Student: The target is a MerR family transcriptional regulator from Actinomycetes, possibly just one domain: MASVSALLTSYEREGLFANPVRRLSNGRRIYHEEDLEWLAICTKLRSSGMSLATTRHYIELARQGPGNEHERLELLRRHETHVEAQVQELRETLDVIRQKVRIYEDHLARGEADRLWNPSHPDAVEAGTHQEWHPPEGA

The starting minibinder is: MSLSREKRLIREIMQALAAEASNMSLDSVVVEEDTSDPTTFVVYVRDDDTGELERLEIIVDKDR

The predicted pose of the binder on its target:
Amino acid sequence: MASVSALLTSYEREGLFANPVRRLSNGRRIYHEEDLEWLAICTKLRSSGMSLATTRHYIELARQGPGNEHERLELLRRHETHVEAQVQELRETLDVIRQKVRIYEDHLARGEADRLWNPSHPDAVEAGTHQEWHPPEGA
Amino acid sequence: MSLSREKRLIREIMQALAAEASNMSLDSVVVEEDTSDPTTFVVYVRDDDTGELERLEIIVDKDR
Repeated sequence: MASVSALLTSYEREGLFANPVRRLSNGRRIYHEEDLEWLAICTKLRSSGMSLATTRHYIELARQGPGNEHERLELLRRHETHVEAQVQELRETLDVIRQKVRIYEDHLARGEADRLWNPSHPDAVEAGTHQEWHPPEGA
Repeated sequence: MSLSREKRLIREIMQALAAEASNMSLDSVVVEEDTSDPTTFVVYVRDDDTGELERLEIIVDKDR
């Protein structure tokens, strides 16, 4: 989705609103106050990474009222597991970035910026170790 | 009164949608009441990376 308007249209098409979304001839969208509240819930679930289809299913269950709480819990529990996996993957990515940051900080603190890899220095070694390399001067 | 609450809710919604659309968590979102019609809200969303500005209008129907 490239725009907010396109996302709103997609949400309308997926049936996320209790009331039909009306449009004036000038294209303005008319929402019931209740539908704003449902949309707010929907956007929170979407921002957590829940698919639009799963979000719709949750909203449908919630709109039916009492009686299906276990079904709603199952949807949320499955999503929780998915999000936990994503958190773990981001932690691993963060560790990679932190290592790069540490390498740069160490080299810059020692005045060894020319030892870091760049296109002008293709044989430079990214050191996780304390190894010195530099091109021979005047050789 | 309820206008203040509606404005905050619309802003929260639009901020979340903008983040989904641009893959950004912080958005430049402004919501203004239409001075001629208090049930109409004008929403401006700016993509901070490209500078693109989106404008939409939302009418809130309170009577049902």

Where do they meet?

Tutor: The binder's helix lies along a largely hydrophobic target surface that includes Val4, Leu7, Leu36 and Thr43. Its third strand pairs with the target strand around Tyr31. All structures and outcomes here are computed, and none is measured.

Student: What does I13S+L17D+A21R+R64Q do?

Tutor: It ranks far lower than the start, with no reliable binding mode. Binder Ile13 had rested against target Leu36, Leu39 and Ala40, and binder Leu17 against target Val4, Leu7, Leu8, Tyr11 and Thr43. Polar replacements probably suit these greasy patches poorly, though no change is isolated.

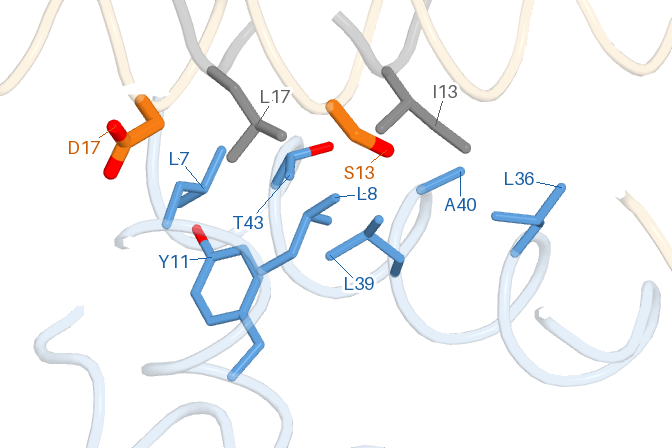
L17D and I13S near target Leu7, Leu8 and Leu36, with old side chains gray, new ones orange and target residues blue. Only one of the repeated predictions is pictured each time, with dashes for its possible hydrogen bonds; some don't hold up in repeat predictions, and the text doesn't count them.

Student: And A16N+A19K+S22G+D49N?

Tutor: The calculation favors it, making it the incumbent, our best design so far. On the binder's helix, Asn16 keeps alanine's contact with target Thr43 and also reaches Ser47, plausibly a good polar setting for an amide. Binder Lys19 only grazes that serine, and the two loop changes make no lasting contact. The credit is shared.

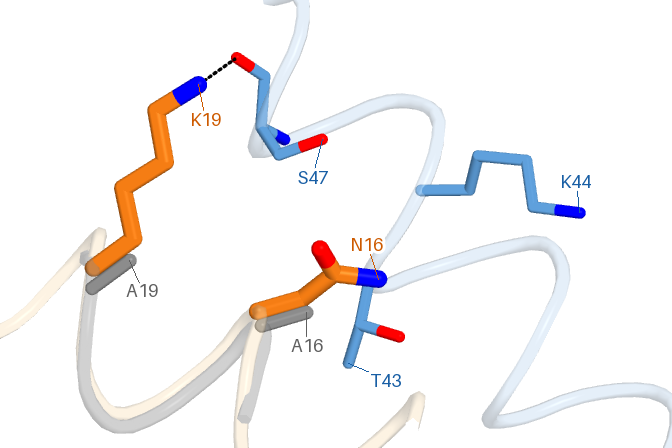
A16N and A19K beside target Thr43, Lys44 and Ser47.

Student: How about L9I+N16S+A21W+D61E?

Tutor: Computed binding goes down. Binder Ser16 no longer reaches target Ser47, which may contribute. Elsewhere, binder Ile9 still meets target Leu36, Trp21 settles against target Ser3 and Val4, and Glu61 preserves the salt bridge to target Arg22.

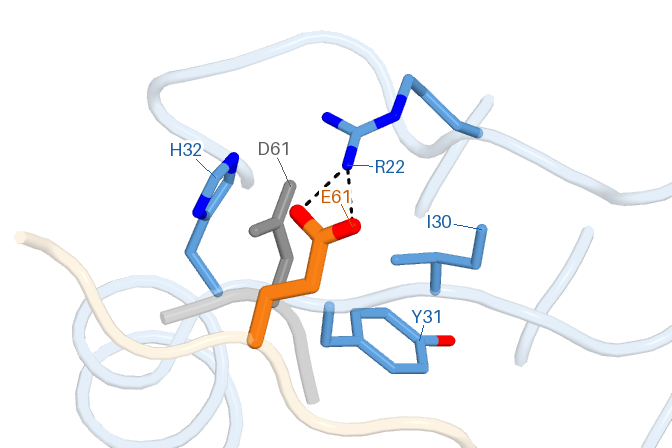
D61E with target Arg22, Ile30, Tyr31 and His32.

Student: What happens with R5Q+L9N+E54M+I59D?

Tutor: This ranks below the incumbent. The binder's helix loses Arg5's salt bridge to target Glu37 and Leu9's contact with target Leu36, while Met54 gives up hydrogen bonds to target Val4 and Ser5. Binder Asp59 maintains the strand pairing but puts a charge against hydrophobic target Ile30. Any of these could matter.

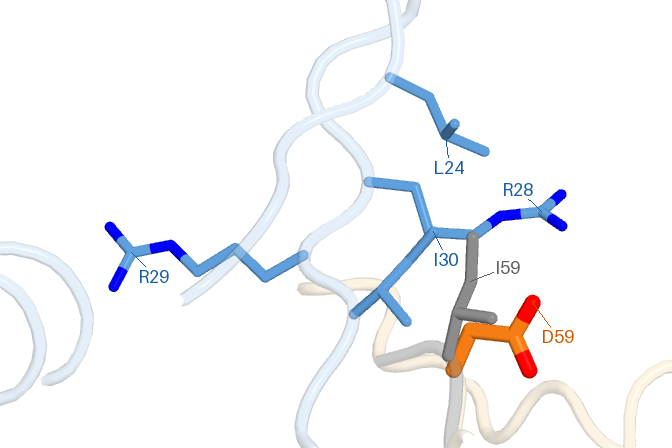
I59D among target Leu24, Arg28, Arg29 and Ile30.

Student: And I13W+E20N?

Tutor: It is expected to reduce affinity greatly. Binder Trp13 leaves target Leu36 and Ala40 and reaches toward Leu8, Phe17 and Tyr31, so the ring may be too bulky for isoleucine's place. Binder Asn20 also forfeits glutamate's hydrogen bond to target Tyr11 and salt bridge to Arg46.

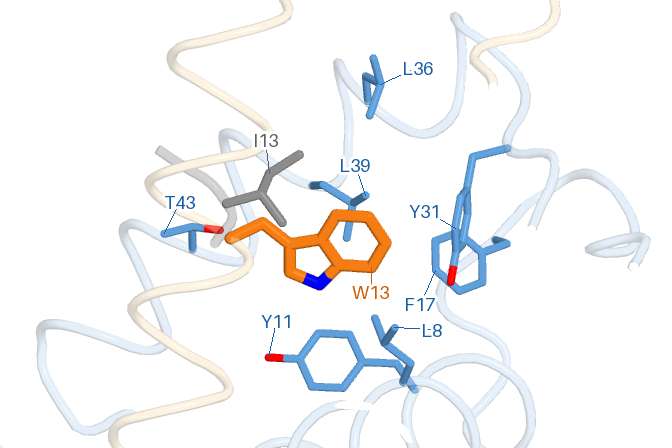
I13W near target Leu8, Phe17, Tyr31 and Leu39.

Student: What of A18Y+K19L+L56Q+E57Y?

Tutor: The ranking hardly moves, so the incumbent stays. Binder Tyr18 gains contact with target Val4, Leu19 remains peripheral, and Gln56 lets go of target Ser5. Binder Tyr57 still lies against target Arg28, without the salt bridge. Gains and losses may cancel.

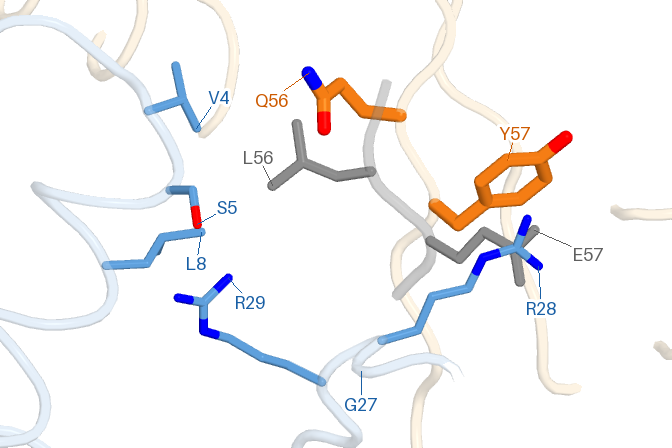
E57Y and L56Q with target Ser5, Leu8 and Arg28.

Student: How does D37Y+V45L fare?

Tutor: It ranks higher and becomes the incumbent. In the binder's second strand, Leu45 touches target Val4 as valine did, and its extra length may fill the space better. Binder loop position 37 has no stable contact either way, and Glu54 loses contacts with target Val4 and Ser5, so the cause is uncertain.

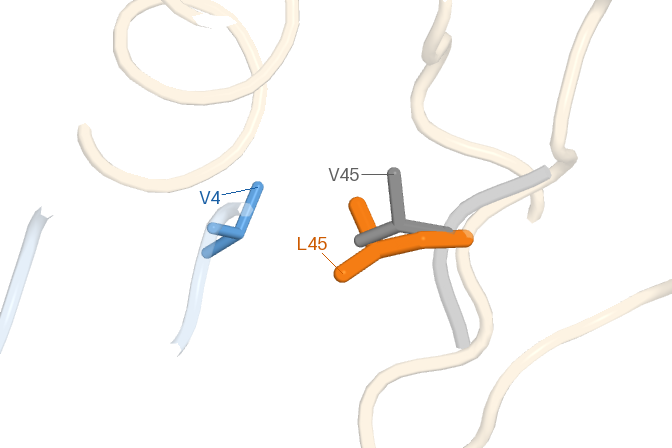
V45L beside target Val4.

Student: And M1A+L17Q+K62H+D63Y?

Tutor: The calculation disfavors it. Binder Gln17 loses target Leu8 and Tyr11, suggesting that an amide fits this hydrophobic patch poorly. However, binder Ala1 also loses methionine's contacts with target Glu33 and Glu37. In the binder's tail, His62 and Tyr63 merely brush the target.

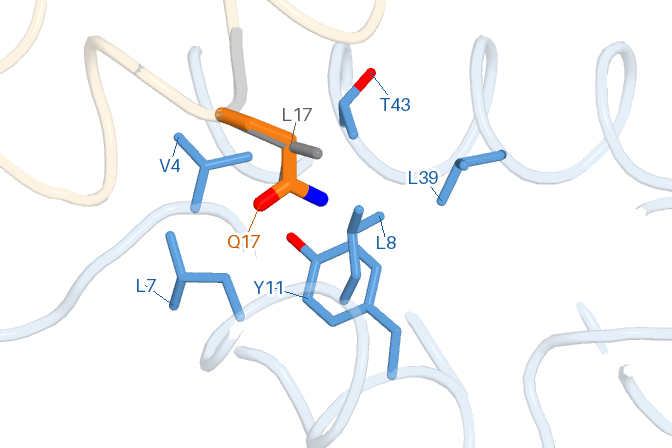
L17Q among target Val4, Leu7, Leu8, Tyr11 and Thr43.

Student: What about A18Y+R64Y?

Tutor: Computed binding falls sharply, and the contacts don't explain why. Binder Tyr18 meets target Val4, while Tyr64 lies against target His32 as arginine did. A18Y appeared earlier without a net penalty, which casts suspicion on R64Y, but the accompanying changes differed.

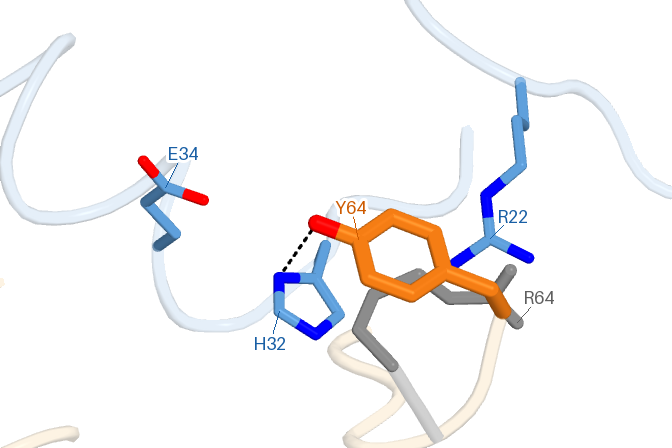
R64Y near target Arg22, His32 and Glu34, with the old binder laid onto the new pose.

Student: And E6Q+A21G+I59F+K62M?

Tutor: It ranks about level with the incumbent. Binder Gln6 replaces a like-charge encounter with target Glu33 by a hydrogen bond, but Met62 loses contact with that glutamate. Binder Phe59 covers target Leu24, Arg28 and Ile30 as before, without the backbone bond to Arg29. Binder Gly21 stays marginal.

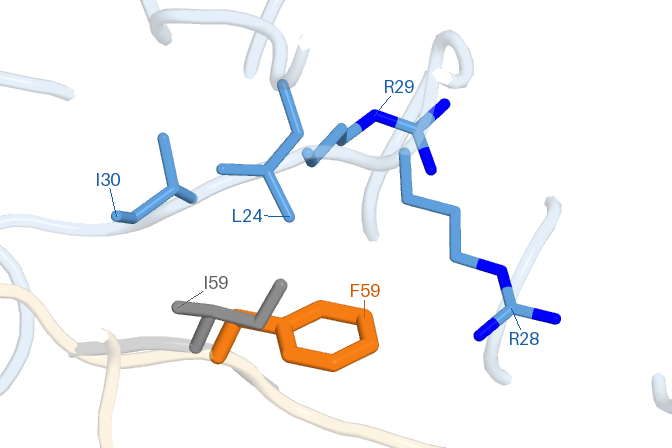
I59F against target Leu24, Arg28 and Ile30.

Student: What does M1R+I13W+A18L+D61Y give?

Tutor: It is strongly disfavored, with no dependable placement on the target. Binder position 61 can no longer form a salt bridge with target Arg22, and position 13 again carries tryptophan. Both designs with that ring fare badly, though neither tests it alone.

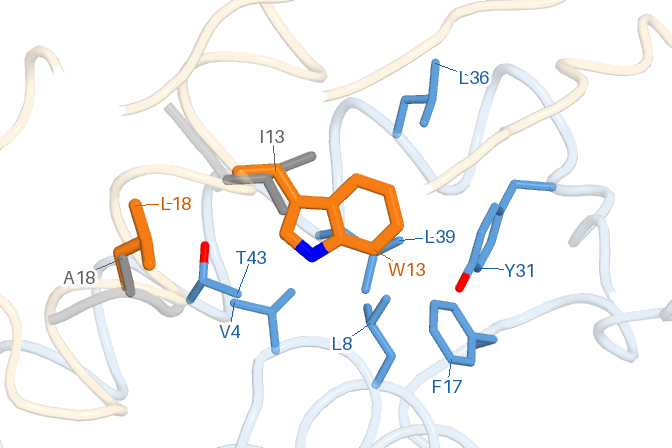
I13W and A18L with target Val4, Leu8, Tyr31 and Leu39.

Student: And E12I?

Tutor: Predicted affinity is essentially unchanged. On the binder's helix, Glu12's salt bridge to target Lys44 gives way to nonpolar contact with the same lysine. Either kind of interaction seems acceptable.

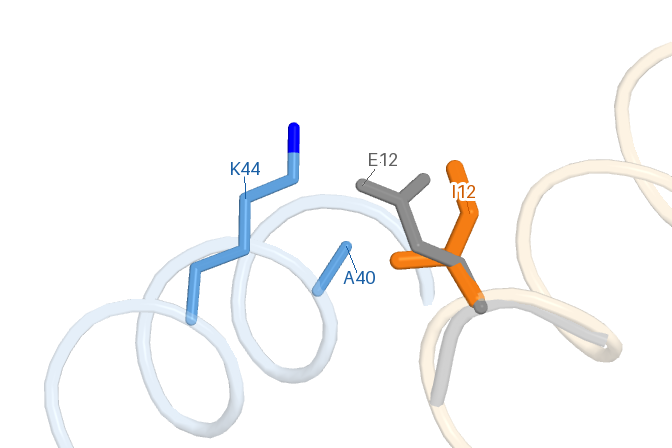
E12I beside target Ala40 and Lys44.

Student: How about L17I+D61E?

Tutor: The calculation shows no clear preference. Binder Ile17 keeps all of leucine's target neighbors, and Glu61 keeps the salt bridge to target Arg22 and the strand pairing. Conserving each side chain's chemistry appears sufficient.

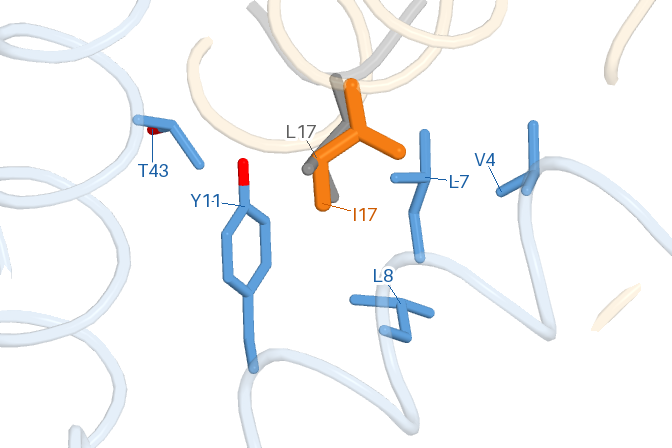
L17I among target Val4, Leu7, Leu8, Tyr11 and Thr43.

Student: What does P38Y do?

Tutor: Computed binding goes up, giving a new incumbent. Neither residue at this position in the binder's second strand touches the target consistently, and binder Asp61 even loses a backbone bond to target Glu33. Tyrosine may suit a strand better than proline, but the contacts offer no explanation.

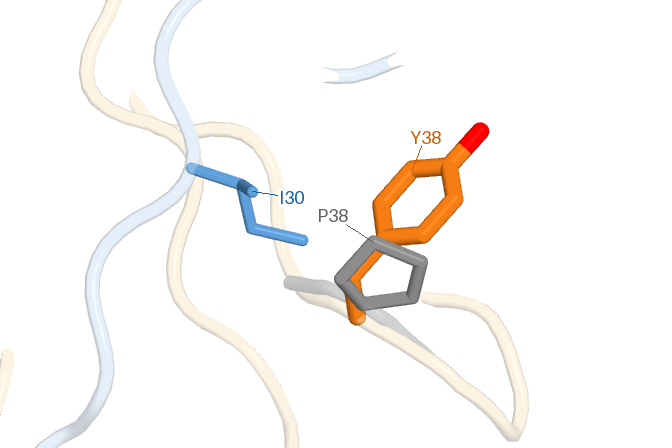
P38Y with target Ile30.

Student: And N49D?

Tutor: It ranks about the same, so Asn49 stays. This binder loop residue only skims target Met1, and aspartate makes no lasting contact. The reversal suggests D49N contributed little to the earlier gain.

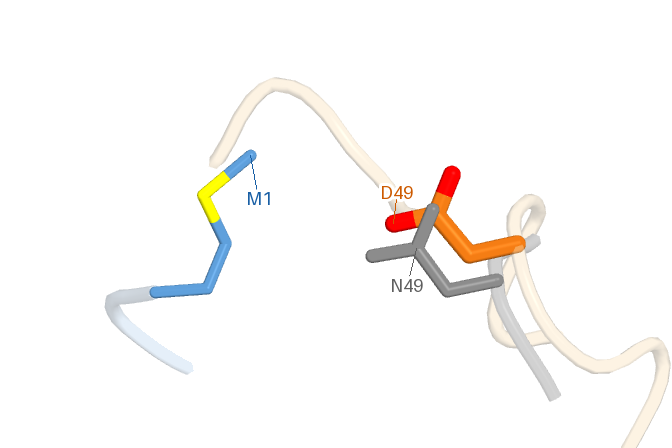
N49D near target Met1.

Student: What about I10V+E20R?

Tutor: It is expected to reduce affinity. Binder Val10 still meets target Leu36. Binder Arg20, however, loses the hydrogen bond to target Tyr11 and places a positive charge beside Arg46, where glutamate formed a salt bridge. That repulsion is the likelier cause.

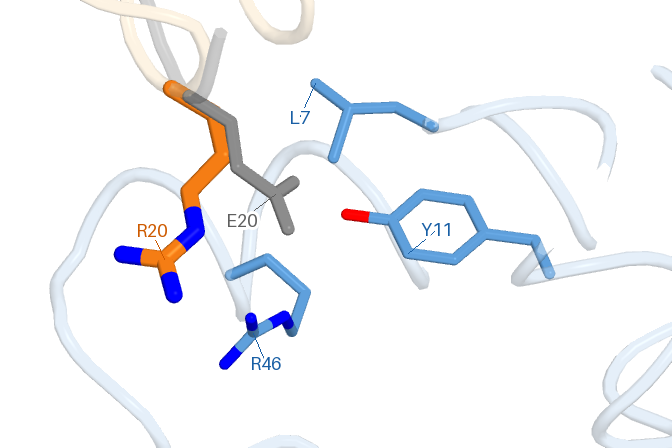
E20R with target Leu7, Tyr11 and Arg46.

Student: Which design is best overall?

Tutor: The one carrying A16N+A19K+S22G+D37Y+P38Y+V45L+D49N. It ranks far above the start, with a confidently predicted interface: MSLSREKRLIREIMQNLAKEAGNMSLDSVVVEEDTSYYTTFVVYLRDDNTGELERLEIIVDKDR

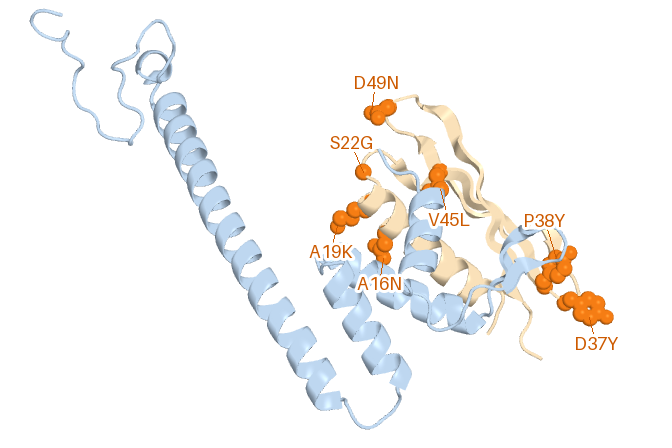
The final complex, with the target pale blue, the binder pale orange and side chains that differ from the start as orange spheres.

Student: So what does this target want from a binder?

Tutor: The predictions favor an aliphatic helix face, with binder Leu9 and Ile13 over target Leu36, and leucine or isoleucine at 17 against target Val4, Leu7, Leu8 and Tyr11. Around it, they favor keeping binder Glu20 by target Tyr11 and Arg46, and Arg5 by target Glu37. The binder's third strand should stay paired with target Tyr31, with a hydrophobic side chain at 59 and an acidic one at 61 for target Arg22.

Binder Tyr38 helps on its own in the calculation, while Asn16 and Leu45 are supported only in combinations. The disfavored designs suggest avoiding polar residues at binder positions 9, 13 and 17, tryptophan at 13, loss of the acid at 20 and, more tentatively, tyrosine at 64.